# Substitutions in a nanobody against a DUF4314 protein

The target is a DUF4314 domain-containing protein from unclassified Eubacteriales.

Target sequence: MRFPSEKAVEALRKQYPVGARVELVHMDDQYSKLKPGDRGYVEHIDDAGGLHVRWDSGSGLALDFFEDSYRLVTAEELEAEKAQAEQTQEENEDEDELEL

Starting nanobody, numbered sequentially along the chain: DVQLVESGGGSVQAGGSLRLSCAASGRIFNILEMAWFRQAPGKEREFVVAIFTPGGDTSYADSVKGRFTISVDNAKDTVYLQMNSLKPEDTAVYYCAALGIRGDDLESRVYWGLGTQVTVSS

Structure prediction before any mutation:
């Protein structure tokens, strides 16, 4: 049995399921293409505890279990992202209506 | 930030015992798993033992089974390592590690202690 254990990996998969919205908190300097604050969606957590992410930037870099840290985007932040997207769509619809 | 602090290291004769402690300080974390590693001079750091804190499941390296016992005080985020029947080959710097998930933002991070020296004389 290693660190992380199989049970720890399973627990991480439960906390950060496939499709979850995550944000990079800390990354080892060798991964300088990503910066803290960058966001993406969880693809999976491998058996060594590494986090595989489809980053918004288009990067597919995985986060190292030992060296990197990440967090869930909070429910409040998800609502803010959704509200911004809906506001943008409503503004476009209002502009079309005014043209009529 | 979380600071892990080891204590309890020292020098003992072969066959002796030591008890290491590792305490977390700083902000509240939800500790998922805690572990001890060790590194002898000229060798790579090696796994000693881990405990999965929710269920208390443990795993020991073969070289320490039956001699070392890990335990956790979940209320204090503290792990202990009872080391019995110590051998000269147990001489190393011992490091504790913790996988923590922070409260509201669910940040995942591994924390390391600075290490504590254990020296076993023949």
């Amino acid at each position: 049995m290693r660190f992380p254990s199989e049970k720890a990996v399973e627990a991480l998969r439960k906390q950060y399921p496939v499709g979850a919205r995550v944000e990079l908190v800390h990354m080892d300097d060798q991964y300088s293409k990503l910066k803290p604050g960058d966001r993406g969606y969880v693809e999976h957590i491998d058996d060594a505890g590494g986090l595989h992410v489809r980053w918004d930037s288009g990067s597919g870099l995985a986060l190292d279990f030992f060296e990197d840290s990440y967090r869930l985007v909070t429910a409040e932040e998800l609502e803010a992202e959704k509200a911004q997207a809906e506001q943008t769509q409503e503004e476009n619809e209002d502009e079309d209506e005014l043209e009529l | 930030d979380v600071q892990l602090v080891e204590s309890g290291g020292g020098s003992v004769q072969a066959g002796g015992s030591l008890r290491l402690s590792c305490a977390a300080s700083g902000r509240i974390f939800n500790i998922l798993e805690m572990a001890w590693f060790r590194q002898a001079p000229g060798k790579e750091r090696e796994f000693v033992v881990a405990i999965f804190t929710p269920g208390g499941d443990t795993s020991y390296a073969d070289s320490v089974k039956g001699r070392f016992t890990i335990s956790v005080d979940n209320a204090k985020d503290t792990v202990y390592l009872q080391m019995n029947s110590l051998k000269p080959e147990d001489t190393a710097v011992y490091y504790c590690a913790a996988l923590g998930i922070r409260g509201d933002d669910l940040e995942s991070r591994v924390y390391w202690g600075l290490g504590t020296q254990v020296t076993v004389s023949s």

All structures and binding changes here are computed predictions, not measurements.

## 1. p.Leu32Lys and p.Arg109Tyr

The binder's Leu32, in CDR1, rests on target Ala11, and its Arg109, in CDR3, touches target Ser69. Taken together, these substitutions appear to strongly disfavor predicted binding. The mutant cannot be placed reliably on the target, so no contacts explain the loss. The starting sequence remains the working design.

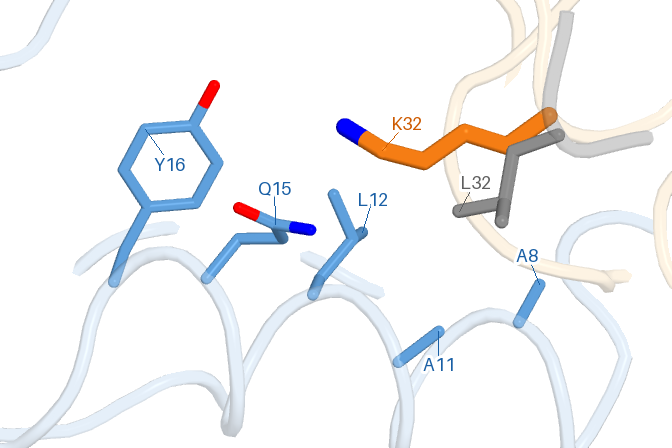
p.Leu32Lys overlaid on the earlier pose, with the old side chain gray, the new one orange and target residues, including Ala11 and Leu12, blue. Throughout, dashed lines are the polar contacts of just the one model drawn; some don't hold up in repeat predictions, and the text doesn't count them.

## 2. p.Phe52Ile

In CDR2, Phe52 lies across Lys7, Ala8 and Ala11 of a target helix. Incorporating p.Phe52Ile is expected to reduce affinity. Isoleucine reaches only Lys7, suggesting that covering the two small alanines takes a broad ring. Phe52 stays.

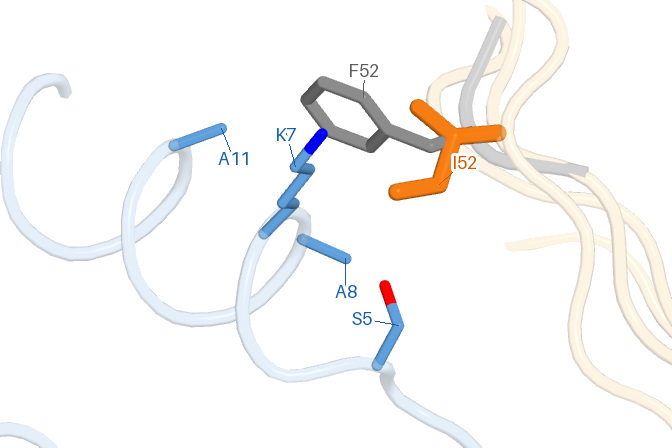
p.Phe52Ile beside target Lys7, Ala8 and Ala11.

## 3. p.Ile28Ser and p.Leu106Asp

Ile28 in CDR1 has no lasting contact with the target. Leu106 in CDR3 touches target Leu72 and hydrogen-bonds through its backbone to target Tyr16. With both substitutions in place, predicted binding rises, and this mutant becomes the working design.

Asp106 keeps those contacts and adds a hydrogen bond to target Gln15, whose amide suits a carboxylate partner. Ser28 remains unengaged, while binder Ser59 now meets target Arg2. The new bond may help, but the substitutions' contributions cannot be separated.

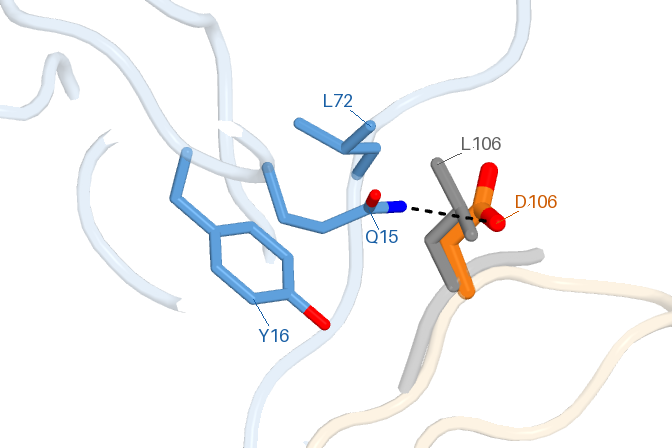
p.Leu106Asp with target Gln15, Tyr16 and Leu72.

## 4. p.Leu32Phe and p.Asp106Ser

Binder Leu32 touches target Ala11, while Asp106 engages target Gln15, Tyr16 and Leu72. This form of the binder is predicted to grip the target far less tightly and is set aside. No dependable pose emerges, leaving it unclear whether the bulkier ring or the lost carboxylate matters.

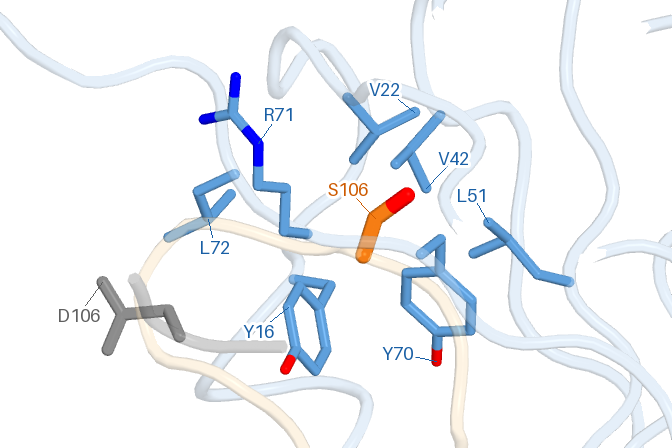
p.Asp106Ser overlaid on the earlier pose, with target Tyr16, Arg71 and Leu72.

## 5. p.Ala98Trp and p.Glu107Phe

In CDR3, Ala98 grazes target Phe3, and Glu107 lies against target Val25 and Ser69, hydrogen-bonding to the latter. The computed effect on binding, judged against the working design, is a large reduction. Two bulky aromatics may be hard to accommodate, but the pose is too uncertain to tell. Neither is kept.

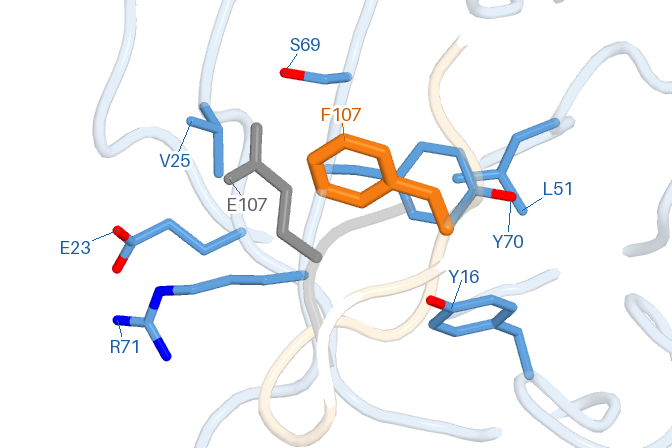
p.Glu107Phe overlaid on the earlier pose, with target Val25, Ser69 and Arg71.

## 6. p.Leu99Phe and p.Glu107Arg

Leu99 in CDR3 sits among the target's hydrophobic Phe3, Leu12 and Phe65, while Glu107 meets target Val25 and Ser69. It would seem that this pair leaves predicted affinity much lower, so it is dropped.

Phe99 additionally reaches target Ala8, but Arg107 loses Ser69. Binder Ser59 and Asp105 also part from target Arg2 and Arg71, respectively. Crowding at 99 or charge reversal near Arg71 could be responsible.

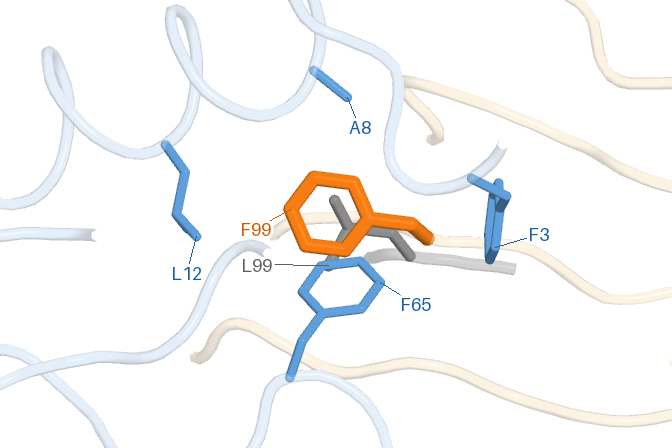
p.Leu99Phe among target Phe3, Ala8, Leu12 and Phe65.

## 7. p.Asp105Tyr and p.Asp106Met

In CDR3, Asp105 leans on target Arg71, and Asp106 hydrogen-bonds to target Gln15. Taken together, the substitutions appear binding-neutral in the prediction. Tyr105 only brushes target Arg71 and Leu72, while Met106 replaces the Gln15 bond with packing, which may compensate. The working design is unchanged.

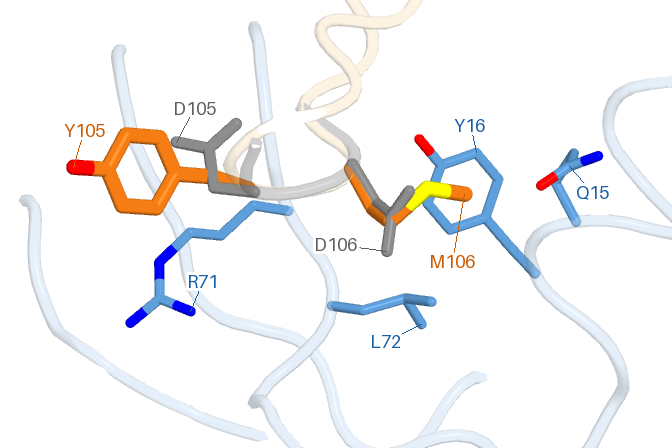
p.Asp105Tyr and p.Asp106Met with target Gln15, Tyr16, Arg71 and Leu72.

## 8. p.Val110Phe

Val110 in CDR3 nestles against target Phe65 and Phe66. Incorporating p.Val110Phe is expected to reduce affinity sharply. The ring leaves Phe66 and reaches target Phe3 and Leu12, both of which binder Leu99 loses. It probably competes for space that leucine already fills, and valine stays.

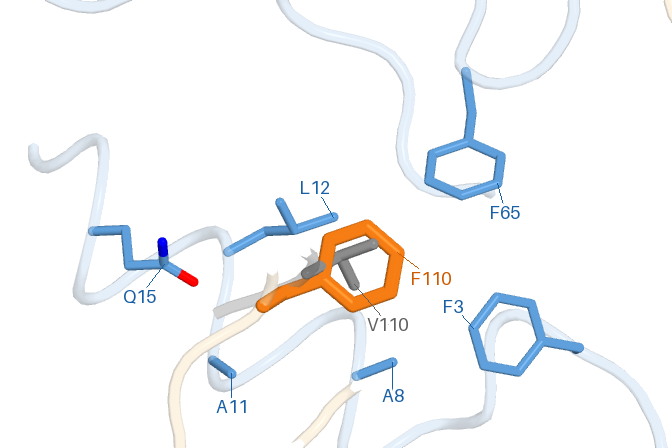
p.Val110Phe with target Phe3, Leu12 and Phe65, the old binder overlaid on the new pose.

## 9. p.Glu107Leu

Binder Glu107 touches target Val25 and hydrogen-bonds to target Ser69. With p.Glu107Leu in place, modelled binding falls steeply. Leucine keeps Val25 and gains target Tyr70 but loses Ser69, and binder Asp105 separates from target Arg71. The phenylalanine and arginine mutants also fare poorly, so a negative charge near Arg71 may be valuable. Glutamate is retained.

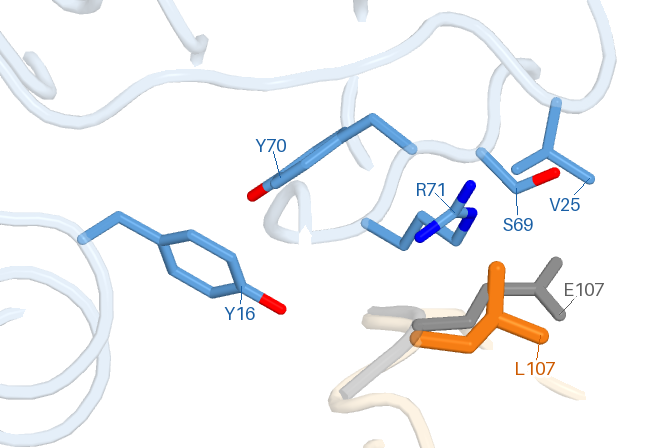
p.Glu107Leu with target Val25, Ser69, Tyr70 and Arg71.

## 10. p.Leu99Ile and p.Asp106Glu

Binder Leu99 contacts target Phe3, Leu12 and Phe65, and Asp106 bonds to target Gln15. This form of the binder is predicted to hold the target far less tightly and is discarded. Without a trustworthy pose the cause is unknown, though the result shows that preserving charge and hydrophobicity is no guarantee.

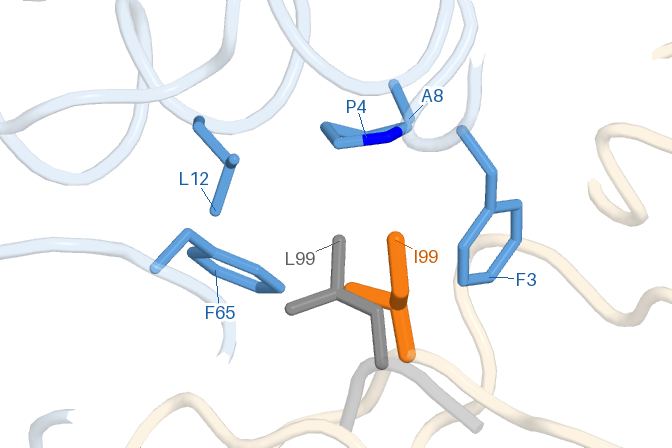
p.Leu99Ile with target Phe3, Leu12 and Phe65.

## 11. p.Phe52Trp and p.Asp106Ala

Binder Phe52 covers target Lys7, Ala8 and Ala11, while Asp106 engages target Gln15, Tyr16 and Leu72. The computed effect on binding is neutral, and the working design stands.

Trp52 covers the same helix residues, supporting a preference for an aromatic ring. Ala106 loses the Gln15 hydrogen bond yet still touches its neighbors. A new salt bridge from binder Asp105 to target Arg71 may offset losses, including the bond from binder Glu107 to target Ser69.

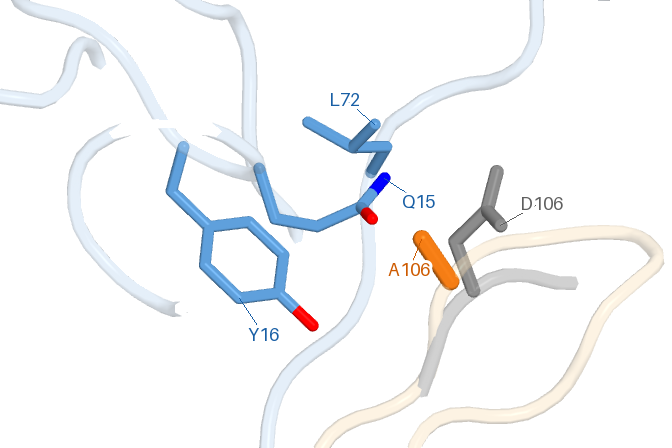
p.Asp106Ala with target Gln15, Tyr16 and Leu72.

## 12. p.Leu99Asn

Binder Leu99 occupies the patch formed by target Phe3, Leu12 and Phe65. It would seem that p.Leu99Asn leaves predicted affinity far lower. Asparagine loses Leu12, and binder Asp106 no longer bonds to target Gln15. A polar amide probably suits this oily patch poorly, and the earlier phenylalanine and isoleucine mutants hint that shape matters too. Leucine stays.

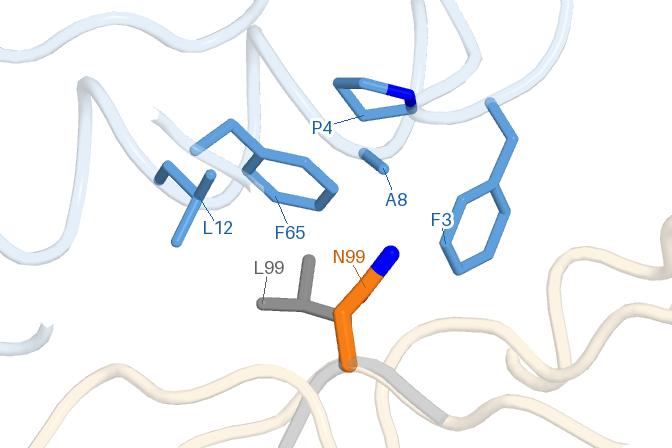
p.Leu99Asn with target Phe3, Leu12 and Phe65.

## 13. p.Asp105Thr

Binder Asp105 rests against target Arg71. Taken on its own, p.Asp105Thr appears binding-neutral in the prediction and is not adopted. Threonine, like tyrosine before it, merely skims target Arg71 and Leu72, suggesting that this side chain contributes little.

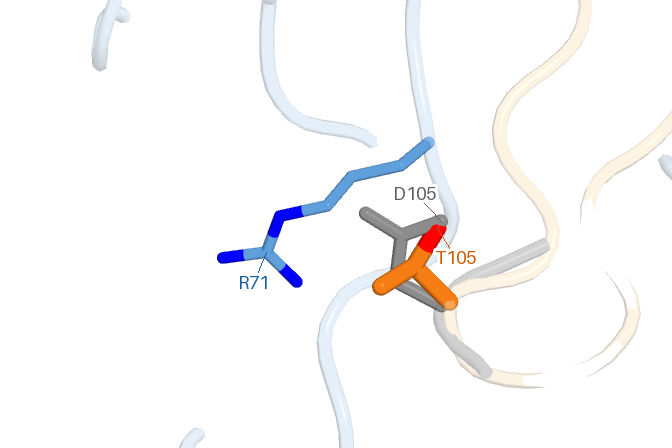
p.Asp105Thr beside target Arg71.

## 14. p.Glu33Ile and p.Leu99Pro

Glu33 in CDR1 touches target Phe3 and Ala8 and hydrogen-bonds to the side chain and backbone of target Ser5. Binder Leu99 also meets Phe3. Incorporating both substitutions is expected to reduce affinity greatly, and neither is kept. No reliable pose shows why, although isoleucine cannot form those bonds and proline could distort CDR3.

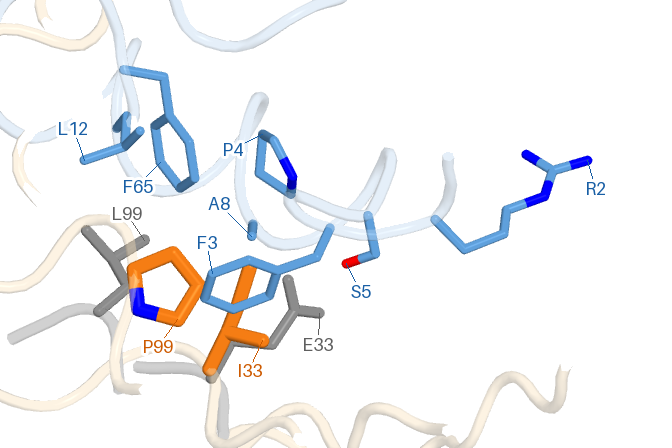
p.Glu33Ile and p.Leu99Pro overlaid on the earlier pose, with target Phe3, Ser5, Leu12 and Phe65.

## 15. p.Ala97Leu and p.Arg109Lys

In CDR3, Ala97 touches target Phe3, and Arg109 touches target Ser69. With these substitutions in place, predicted binding falls, so both are dropped. Lys109 preserves its contact. Leu97 gains target Phe66, but binder Leu99 loses Phe3. Crowding is one possibility, though that contact also disappears in neutral mutants.

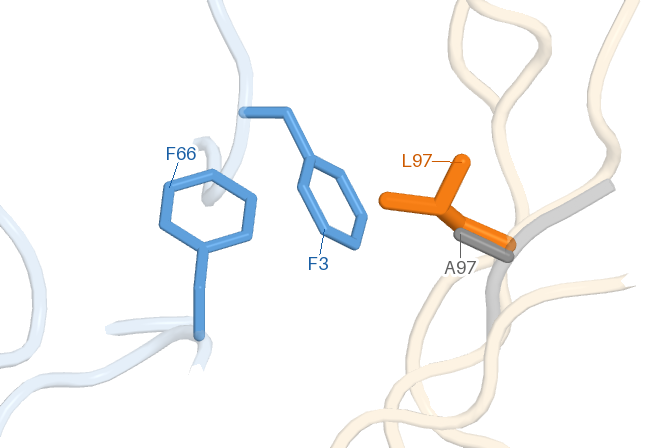
p.Ala97Leu with target Phe3 and Phe66.

## 16. p.Asp106Arg and p.Ser108Gly

Binder Asp106 bonds to target Gln15. Ser108, also in CDR3, lies against target Tyr16 and Tyr70 and hydrogen-bonds to both through its backbone. This form of the binder is predicted to grip much less tightly and is set aside.

Arg106 retains aspartate's contacts, whereas Gly108 keeps the backbone bonds but loses the packing. A looser loop could explain the result, as could the charge reversal.

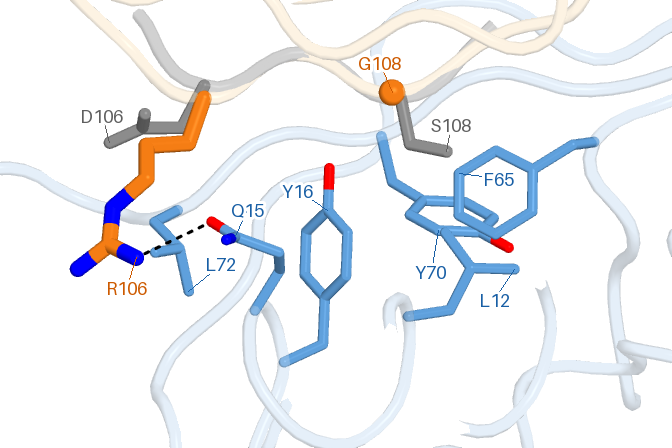
p.Asp106Arg and p.Ser108Gly with target Gln15, Tyr16, Tyr70 and Leu72.

## 17. p.Ser108Lys

Binder Ser108 presents a short side chain to target Tyr16 and Tyr70. The computed effect of p.Ser108Lys on binding is an improvement, and this mutant becomes the working design.

Lysine preserves serine's contacts, lies along target Phe65 and hydrogen-bonds to the target backbone at Phe65 and Asp68. Its hydrocarbon stem likely suits the aromatic surroundings while its amine reaches carbonyl oxygens. Binder Glu107 lets go of target Ser69, so that bond seems dispensable.

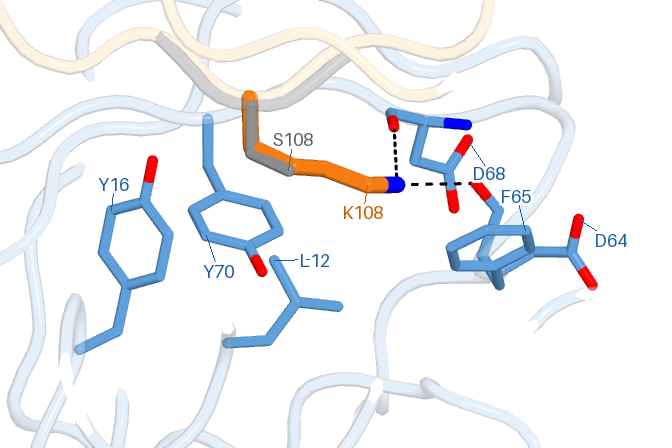
p.Ser108Lys with target Tyr16, Phe65, Asp68 and Tyr70.

## 18. p.Ala35Met and p.Phe52Asp

Ala35 in CDR1 touches target Phe3, and binder Phe52 spans target Lys7, Ala8 and Ala11. It would seem that the pair leaves predicted affinity much lower, and it is not kept.

Met35 loses Phe3 and only grazes target Phe66. Asp52 bonds to target Ser5 but uncovers both alanines, while binder Glu33 loses Phe3 and its bond to the Ser5 backbone. Added bulk and the missing ring may both contribute.

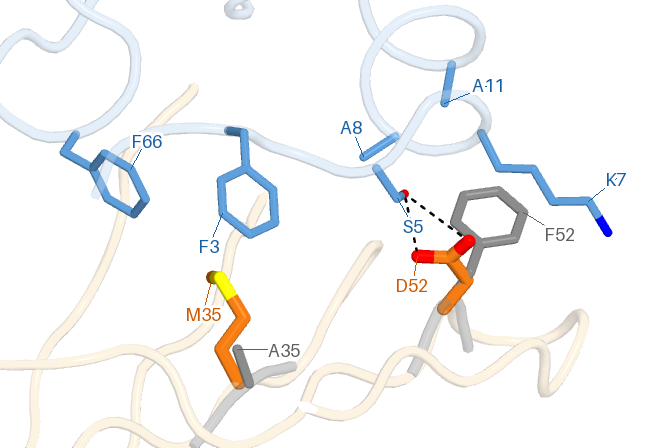
p.Ala35Met and p.Phe52Asp with target Phe3, Ser5, Lys7 and Phe66.

## What the target wants

The best design carries p.Ile28Ser, p.Leu106Asp and p.Ser108Lys. It has a confidently modelled interface and is predicted to bind far better than the starting nanobody.

Final sequence: DVQLVESGGGSVQAGGSLRLSCAASGRSFNILEMAWFRQAPGKEREFVVAIFTPGGDTSYADSVKGRFTISVDNAKDTVYLQMNSLKPEDTAVYYCAALGIRGDDDEKRVYWGLGTQVTVSS

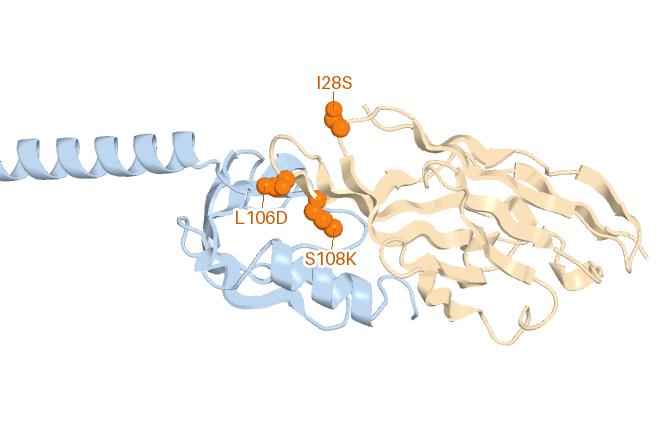
The final complex, with the target pale blue, the binder pale orange and the substituted side chains as orange spheres.

The predictions favor closely fitted hydrophobic residues around target Phe3, Leu12, Phe65 and Phe66. The binder supplies Leu99 and Val110, the small Ala35 and Ala97, and the untested framework aromatics Phe37, Phe47 and Trp112. Along the target helix, an aromatic ring at binder position 52 is preferred, with Glu33 nearby bonding to target Ser5.

In CDR3, they favor glutamate at 107 and lysine at 108, which combines packing with hydrogen bonds to the target backbone. Position 105 is tolerant, and 106 accepts aspartate, methionine or alanine in the combinations tried. The clearest changes to avoid are a large ring at 110, a polar residue at 99, and loss of the ring at 52 or the acid at 107.